# A nanobody against a helical surface of YlbF/YmcA

A protein surface that mixes long charged side chains with small, weakly polar or nonpolar ones poses a double problem. A binder must cover the small residues closely enough to displace water, yet leave the neighbouring charges solvated or paired. The target here, the control of competence regulator ComK, YlbF/YmcA, from Bacillota, presented such a surface, formed by helices and adjoining loop residues. All structures and binding outcomes below came from computational prediction, and none was measured in an assay.

Target sequence: MVEVENELYVLVEAVKHSNIYKEYDRCKKTLKADPELFRRVNVFRIESYKLNRQPDDGTLQDRLEKFQADNLELTEEPRVRAFLDAELGLCRMIQEINTRLVRGIDFE

Starting nanobody: QVQLQESGGGLVQPGGSLRLSCAASGSTSGIEVTGWYRQPPGKQREWVATIDSDGVTLYADSVKGRFAISRDNAKNTVYLQMNDLKPEDTAVYYCNAATSSSKSWGQGTQVTVSS

Structure prediction before any mutation:
């Protein structure tokens, strides 16, 4: 049990009520209305994550460019583009929260 | 359960217009997204447009600027205004409504654009 459990609860609720989270949630609902499209996007997200974690043996940039080209039809689909943009926005907010927490307690 | 009924299809000349209607009945308060899909002859069903509960609309690139989706909450009806119709718009048009737990489809309405 975390000593700051109540404060964590309040923060989670604040995030869920933010405009950034609401946009993410709205875009996600639109995408989930087409389950096969949602599945393809999840496969894309997993493969993108795996590729970006690979060490650069001098070919990584070329492999990233090919991956983008191979998935252009998917990522330019309007519902998919809206979701991926909204997800990036949410990820940036979460990262900022984490960064400010770490810096604020002088943990680094 | 949500029941959907499309109407407004028909035969139209290229450059013409039609307005499709999708009337929803049953447990309509839980609808999060309503959309139009179409199935051209010999092809798979493809997405056309969506409108969400906040009224935000999205369109497939092939119809953007020519089609407009709208909603009349008083009538529980979603419309697809189709302008500048082309032969490639010929298809059976289906509406679809999604809740958090279910998806419903209408029976479809035929749109034919004769050249």
């Amino acid at each position: 049990m975390v000593e700051v459990e109540n404060e964590l609860y309040v923060l989670v609720e604040a995030v869920k009520h933010s405009n950034i989270y609401k946009e993410y949630d709205r875009c996600k609902k639109t995408l989930k209305a087409d389950p096969e499209l949602f599945r393809r996007v999840n496969v894309f997200r997993i493969e993108s994550y795996k590729l970006n974690r690979q060490p650069d043996d001098g070919t990584l940039q070329d492999r990233l460019e090919k991956f983008q080209a191979d998935n252009l039809e998917l990522t330019e689909e309007p519902r998919v583009r809206a979701f991926l943009d909204a997800e990036l926005g949410l990820c940036r907010m979460i990262q900022e929260i984490n960064t400010r927490l770490v810096r604020g307690i002088d943990f680094e | 359960q949500v029941q959907l009924q499309e109407s407004g299809g028909g035969l139209v000349q290229p450059g013409g217009s039609l307005r499709l209607s999708c009337a929803a009945s049953g447990s309509t308060s839980g609808i999060e997204v309503t959309g139009w899909y179409r199935q051209p002859p010999g092809k798979q069903r493809e997405w056309v447009a969506t409108i969400d509960s906040d009224g935000v609309t999205l369109y497939a690139d092939s119809v953007k600027g020519r089609f407009a989706i709208s909603r009349d909450n008083a009538k529980n009806t979603v419309y697809l205004q189709m302008n500048d119709l082309k032969p490639e718009d010929t298809a059976v048009y289906y509406c679809n409504a999604a809740t958090s737990s279910s998806k419903s489809w209408g029976q479809g309405t035929q749109v034919t654009v004769s050249s």

Numbering runs sequentially along each chain and follows no antibody scheme. Residues belong to the nanobody unless assigned to the target.

In the starting model, E32 of CDR1 lay against target K29, and V33 covered target K29, T30 and A33. In CDR2, D52 formed a salt bridge with target R26, V56 touched the same arginine, and L58 rested on target R79. In CDR3, A98 met target A33, while K103 lay across target A33 and P35 and hydrogen-bonded to the backbone of target K32. From the framework, W47 covered target E77, P78 and R79, and K64 sat near the like charge of target R81. This design served as the initial running best.

1. With T50P, D52Y and N96L, the nanobody was predicted to bind far more weakly than the starting design. D52 had paired with target R26, whereas T50 in CDR2 and N96 in CDR3 had only grazed target T30 and A33, respectively. The variant could not be placed reliably on the target. Tyrosine cannot replace a salt bridge, and proline may have distorted the CDR2 backbone, but their effects could not be separated.

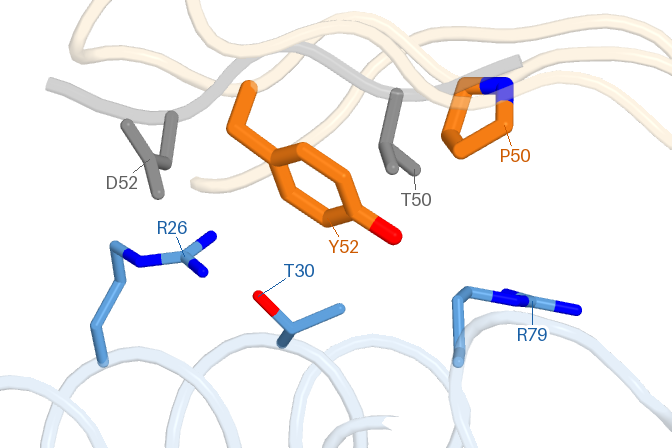
D52Y and T50P near target R26, T30 and R79, with old side chains in gray, new ones in orange and target residues in blue. Only one of the repeated predictions is pictured each time, with dashes for its possible hydrogen bonds; the text goes by what most predictions agree on, which may be fewer bonds.

2. The CDR2 substitutions D54R and Y59D gave a much poorer predicted binder. D54 had made only glancing contact with target R26, as had Y59 with target P78, and no dependable arrangement emerged for their replacements. Arginine at 54 might have been repelled by target R26, although the old contacts alone did little to explain so large a loss. The starting design remained the running best.

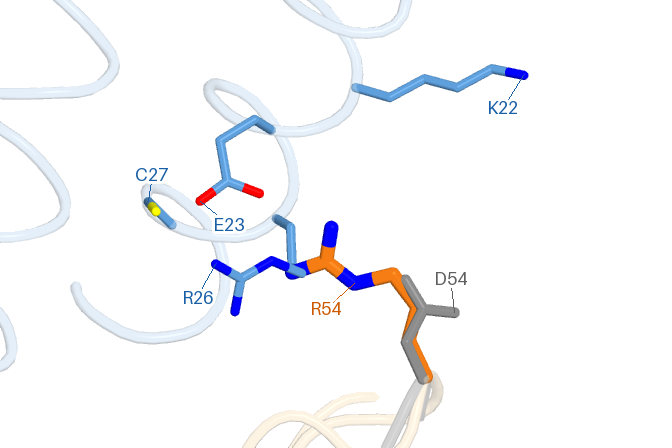
D54R laid onto the earlier design's pose, with target K22, E23, R26 and C27.

3. A98S and K103V, both in CDR3, produced a design predicted to bind far more tightly. S98 kept the contact with target A33. V103 still covered target A33 and P35 but gave up the hydrogen bond to target K32, while the unchanged N96 gained one to the backbone of target A33. A compact hydrophobic side chain plausibly suited this alanine and proline patch better than a flexible, charged lysine, though neither substitution was tested alone. Both were carried forward.

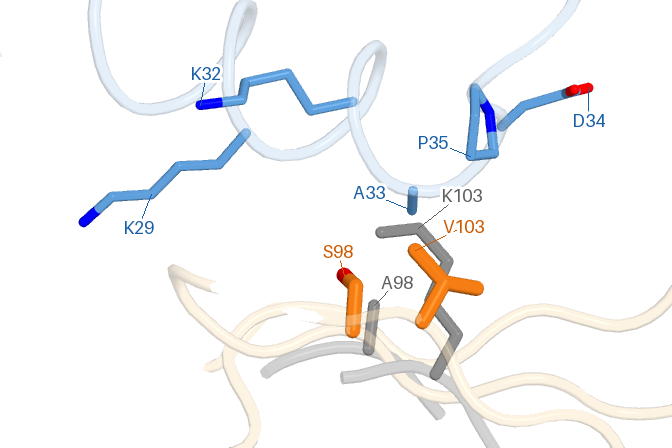
K103V and A98S beside target K29, K32, A33, D34 and P35.

4. T34N, D52R and L58Y together were expected to help. Position 34 in CDR1 made no lasting contact before or after. R52 exchanged the salt bridge to target R26 for one to target E23, and lay along target T30 and R26 despite the latter's like charge. Y58 extended leucine's contact with target R79 to target T30, P78 and A82. Elsewhere, framework Y37 gained a hydrogen bond to target D34, V56 lost contact with target R26, and D54 now paired with that arginine, while sitting near the like charge of target E23. Complementary charge pairs and broader aromatic coverage may both have contributed. This design became the running best.

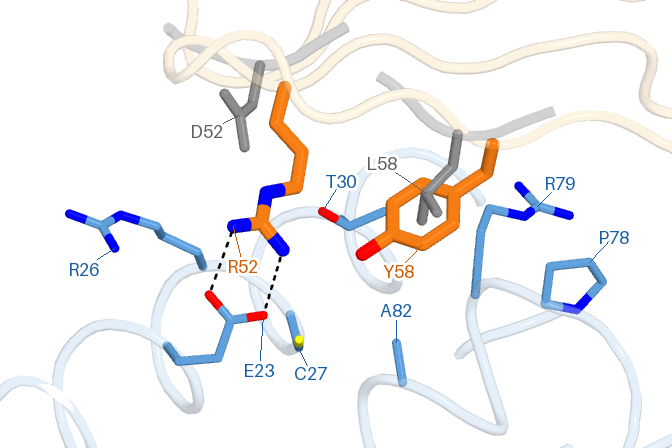
L58Y and D52R among target E23, R26, T30, P78, R79 and A82.

5. In CDR1, E32K and V33T were expected to hurt badly. In the running best, E32 formed a salt bridge with target K29, and V33 covered target K29, T30 and A33. The variant had no trustworthy placement. Charge reversal probably turned attraction into repulsion, and threonine, although shaped like valine, may have put a hydroxyl where a methyl group fitted better. Neither was kept.

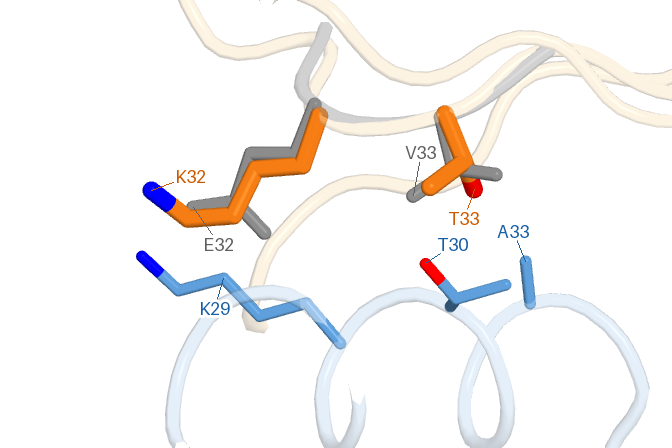
V33T and E32K overlaid on the earlier pose, with target K29, T30 and A33.

6. The combination of T50D, D54Q and V103R was predicted to bind much more weakly. T50 had lightly brushed target T30 and R79, D54 had paired with target R26, and V103 had covered target A33 and P35. The new contacts could not be established. Glutamine lacked the charge for the salt bridge, and arginine returned a long cation to a nonpolar patch; either could have been costly.

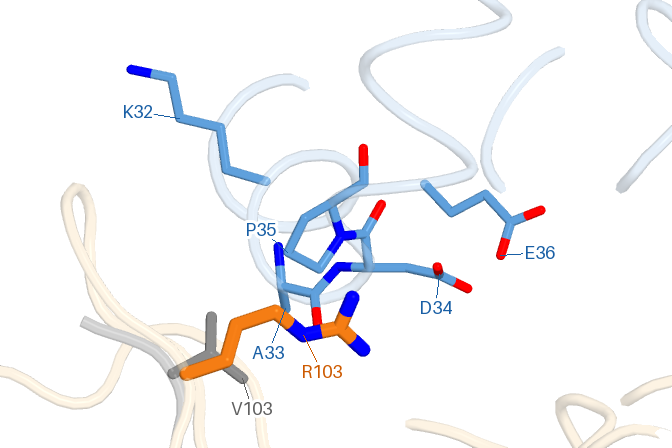
V103R on the earlier pose, near target K32, A33, D34, P35 and E36.

7. Y58R, N96D and V103A made a far poorer predicted binder, with no well-defined position on the target. Arginine replaced a ring that had lain against the positively charged target R79. Aspartate lacked the amide with which N96 could donate a hydrogen bond to the backbone of target A33, and alanine offered less surface than valine to target A33 and P35. Each was a plausible liability.

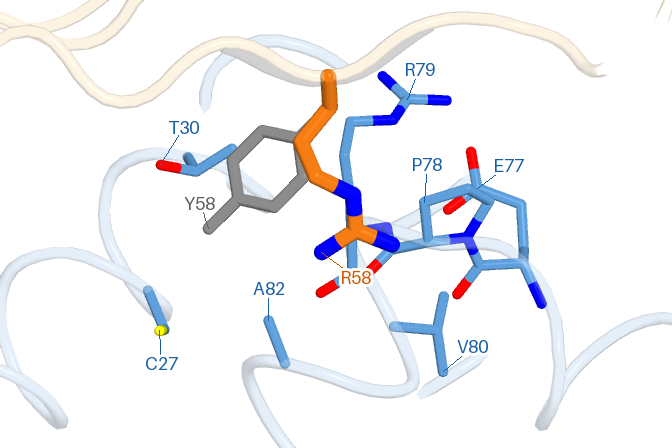
Y58R superposed on the earlier pose, with target T30, E77, P78, R79 and A82.

8. After Y58F and N96Q, the nanobody was predicted to bind far more weakly. It shifted on the target, and neither new residue held a steady contact, whereas Y58 had spanned target T30, P78, R79 and A82 and N96 had bonded to target A33. V33 also came away from target K29 and T30, and Y37 no longer rested on target D34. That removing a hydroxyl and adding a methylene could together do so much suggested a demanding geometry at one or both positions.

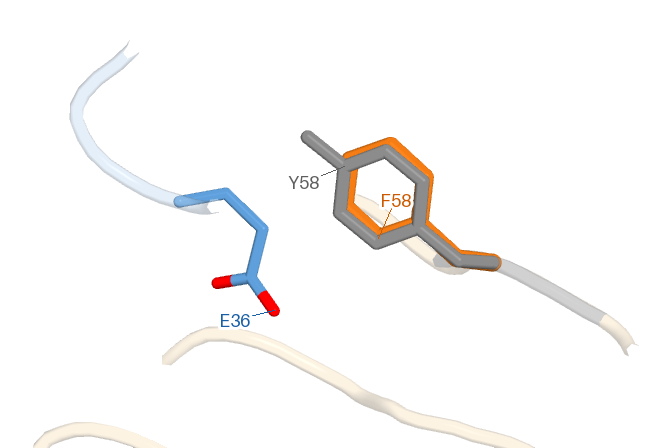
Y58F with the old binder laid onto the new pose, showing target E36.

9. E32W, T50Y and R52K were expected to hurt greatly. E32 and R52 had formed salt bridges with target K29 and E23, respectively, while T50 had scarcely reached the target. No reliable complex was obtained. Tryptophan removed a charge, tyrosine may have crowded position 50, and lysine may not have reproduced the reach and flat surface of arginine.

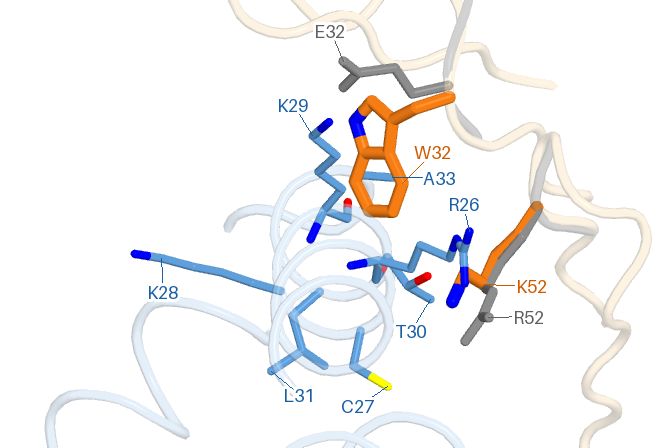
R52K and E32W laid onto the earlier pose, with target R26, K29, T30 and A33.

10. T50P with S98M yielded a much poorer predicted binder whose orientation was uncertain. T50 had skimmed target T30 and R79, and S98 had sat against target A33. Methionine may have been too long for a place that had accommodated alanine and serine. Proline, as in trial 1, could have disturbed the backbone, but again it was not tested alone.

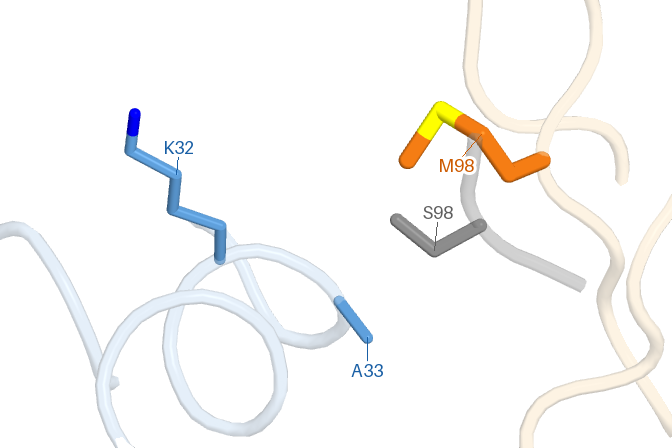
S98M on the earlier pose, beside target K32 and A33.

11. The variant carrying R52K, Y59P and V103I was predicted to bind far more weakly, and its contacts could not be assigned. Lysine retained the charge that R52 had offered target E23, and isoleucine retained the hydrophobic character that V103 had offered target A33 and P35. Y59 had hardly touched target P78. The contacts therefore gave no clear explanation, leaving altered side-chain shape or backbone strain from proline as possibilities.

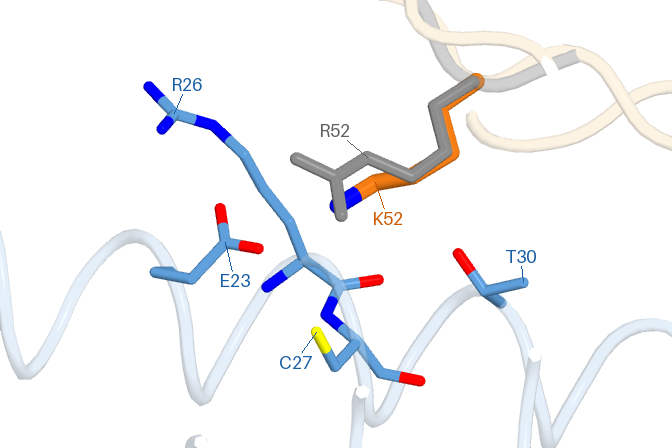
R52K overlaid on the earlier pose, with target E23, R26, C27 and T30.

12. V33I and D54W were expected to hurt severely. V33 had fitted against target K29, T30 and A33, and D54 had paired with target R26; the variant found no convincing fit. As in trial 6, removing the acid at 54 may have cost more in pairing than it relieved in repulsion from target E23. Added bulk at either position could also have interfered.

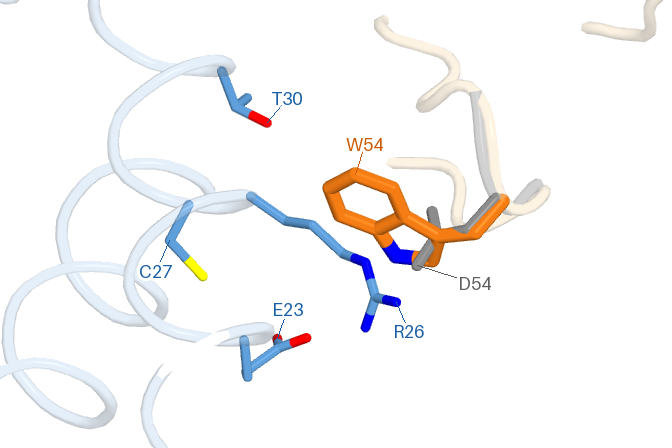
D54W superposed on the earlier pose, near target E23, R26, C27 and T30.

13. Introducing E32W, V33I and T50H gave a far poorer predicted binder, without a dependable bound structure. All three side chains grew: E32 and V33 had lain against target K29, and T50 had just reached target T30 and R79. Crowding and loss of the E32 salt bridge were both reasonable explanations.

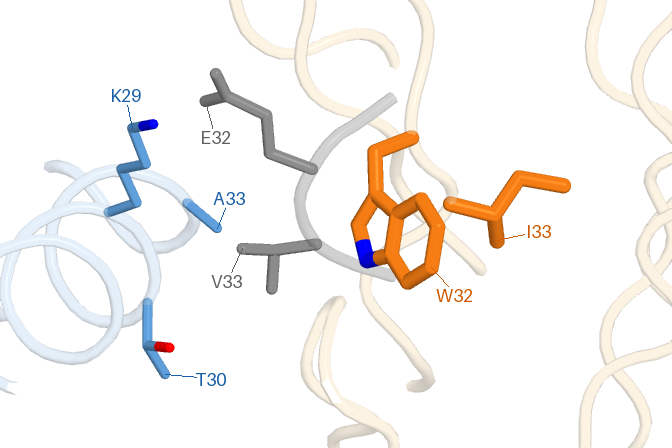
E32W and V33I on the earlier pose, with target K29, T30 and A33.

14. With E32W, D54W and V103Q, the design was predicted to bind much more weakly. Tryptophans replaced the acids that had paired with target K29 and R26, and a polar amide replaced the valine over target A33 and P35. The new interface remained undefined, but added aromatic surface apparently did not make up for the chemistry removed.

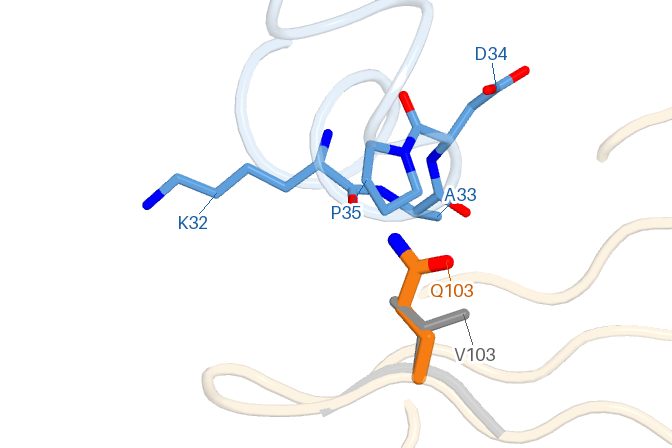
V103Q laid onto the earlier pose, beside target K32, A33, D34 and P35.

15. E32Y and S98A were expected to hurt substantially, and the variant could not be positioned with confidence. E32 had paired with target K29, and S98 had touched target A33. Alanine had made that same contact in the starting design, which cast suspicion on the lost salt bridge. However, S98A also undid part of trial 3, so a role for serine could not be excluded.

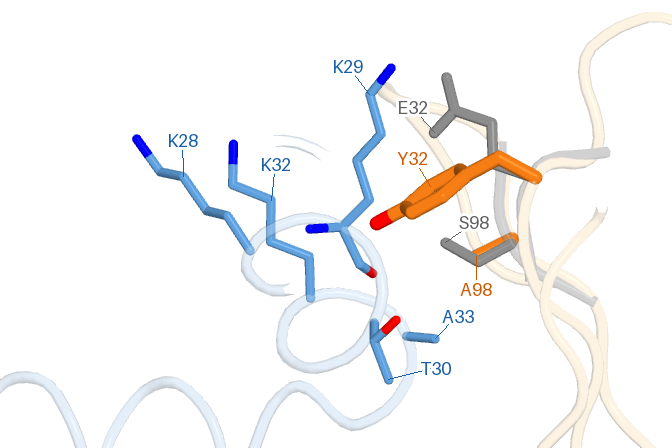
E32Y and S98A overlaid on the earlier pose, with target K29, T30, K32 and A33.

16. E32L, Y58F and N96G resulted in a far poorer predicted binder with no settled placement. Each removed a polar group: the carboxylate paired with target K29, the hydroxyl of the ring lying on target T30 and R79, and the amide bonded to target A33. Nonpolar contact alone seemed insufficient, although the loss could not be apportioned.

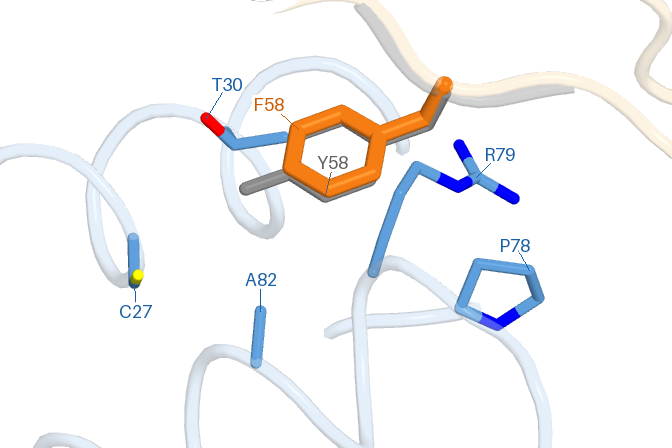
Y58F on the earlier pose, among target C27, T30, P78, R79 and A82.

17. The nanobody bearing E32I, D54E and S98N was predicted to bind far more weakly. It was modelled in a different pose, in which I32 touched target N52, and N98 lay on target L64 and hydrogen-bonded to target Q61 and Q68. E54 had no persistent partner. These positions had previously engaged target K29, A33 and R26, respectively, so the new hydrogen bonds probably reflected a poorer alternative site. The substitutions were not retained.

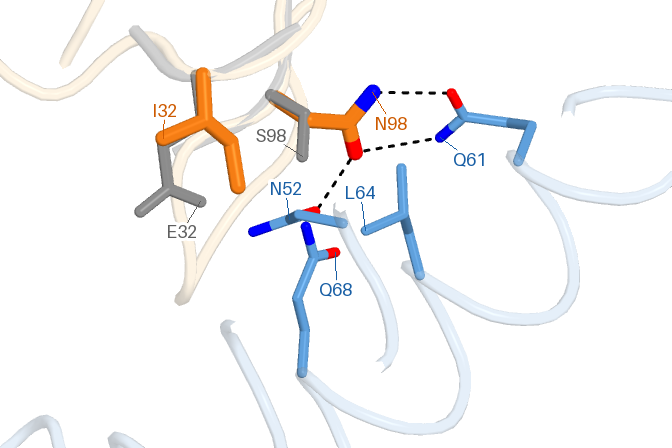
S98N and E32I with the old binder laid onto the new pose, showing target N52, Q61, L64 and Q68.

The best design overall was that of trial 4, which carried T34N, D52R, L58Y, A98S and K103V. It was predicted to bind far more tightly than the starting nanobody, and its interface was modelled with confidence.

Final nanobody: QVQLQESGGGLVQPGGSLRLSCAASGSTSGIEVNGWYRQPPGKQREWVATIRSDGVTYYADSVKGRFAISRDNAKNTVYLQMNDLKPEDTAVYYCNASTSSSVSWGQGTQVTVSS

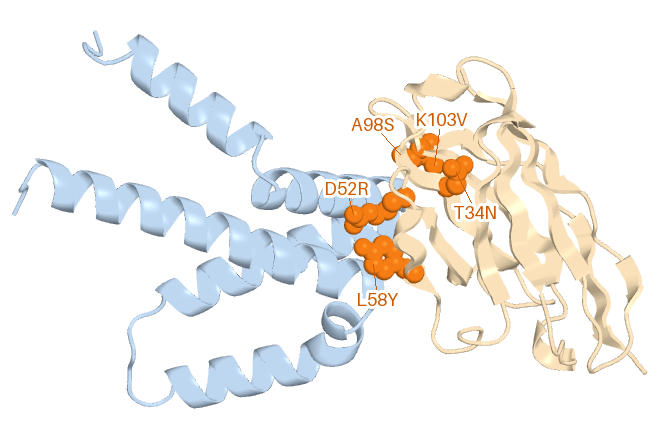
The whole final complex, with the target in pale blue, the binder in pale orange and side chains that differ from the start as orange spheres.

For this target, the predictions favored matched charges around closely fitted side chains. The charged positions were an acid at 32 for target K29, arginine at 52 for target E23, and aspartate at 54 for target R26. Valines at 33 and 103 and a small serine at 98 covered the patch around target A33, whose backbone accepted a hydrogen bond from N96. The aromatic W47 and Y58 covered target P78 and R79, while Y37 hydrogen-bonded to target D34 and R79.

The predictions disfavored variants that removed the acids at 32 or 54, put proline into CDR2, enlarged positions 33, 50 or 98, or placed long polar side chains at 103. Even conservative replacements of R52, Y58 and N96 appeared only in much poorer predicted binders. Because every trial combined substitutions, these preferences were better supported as a pattern than as rules for any single residue.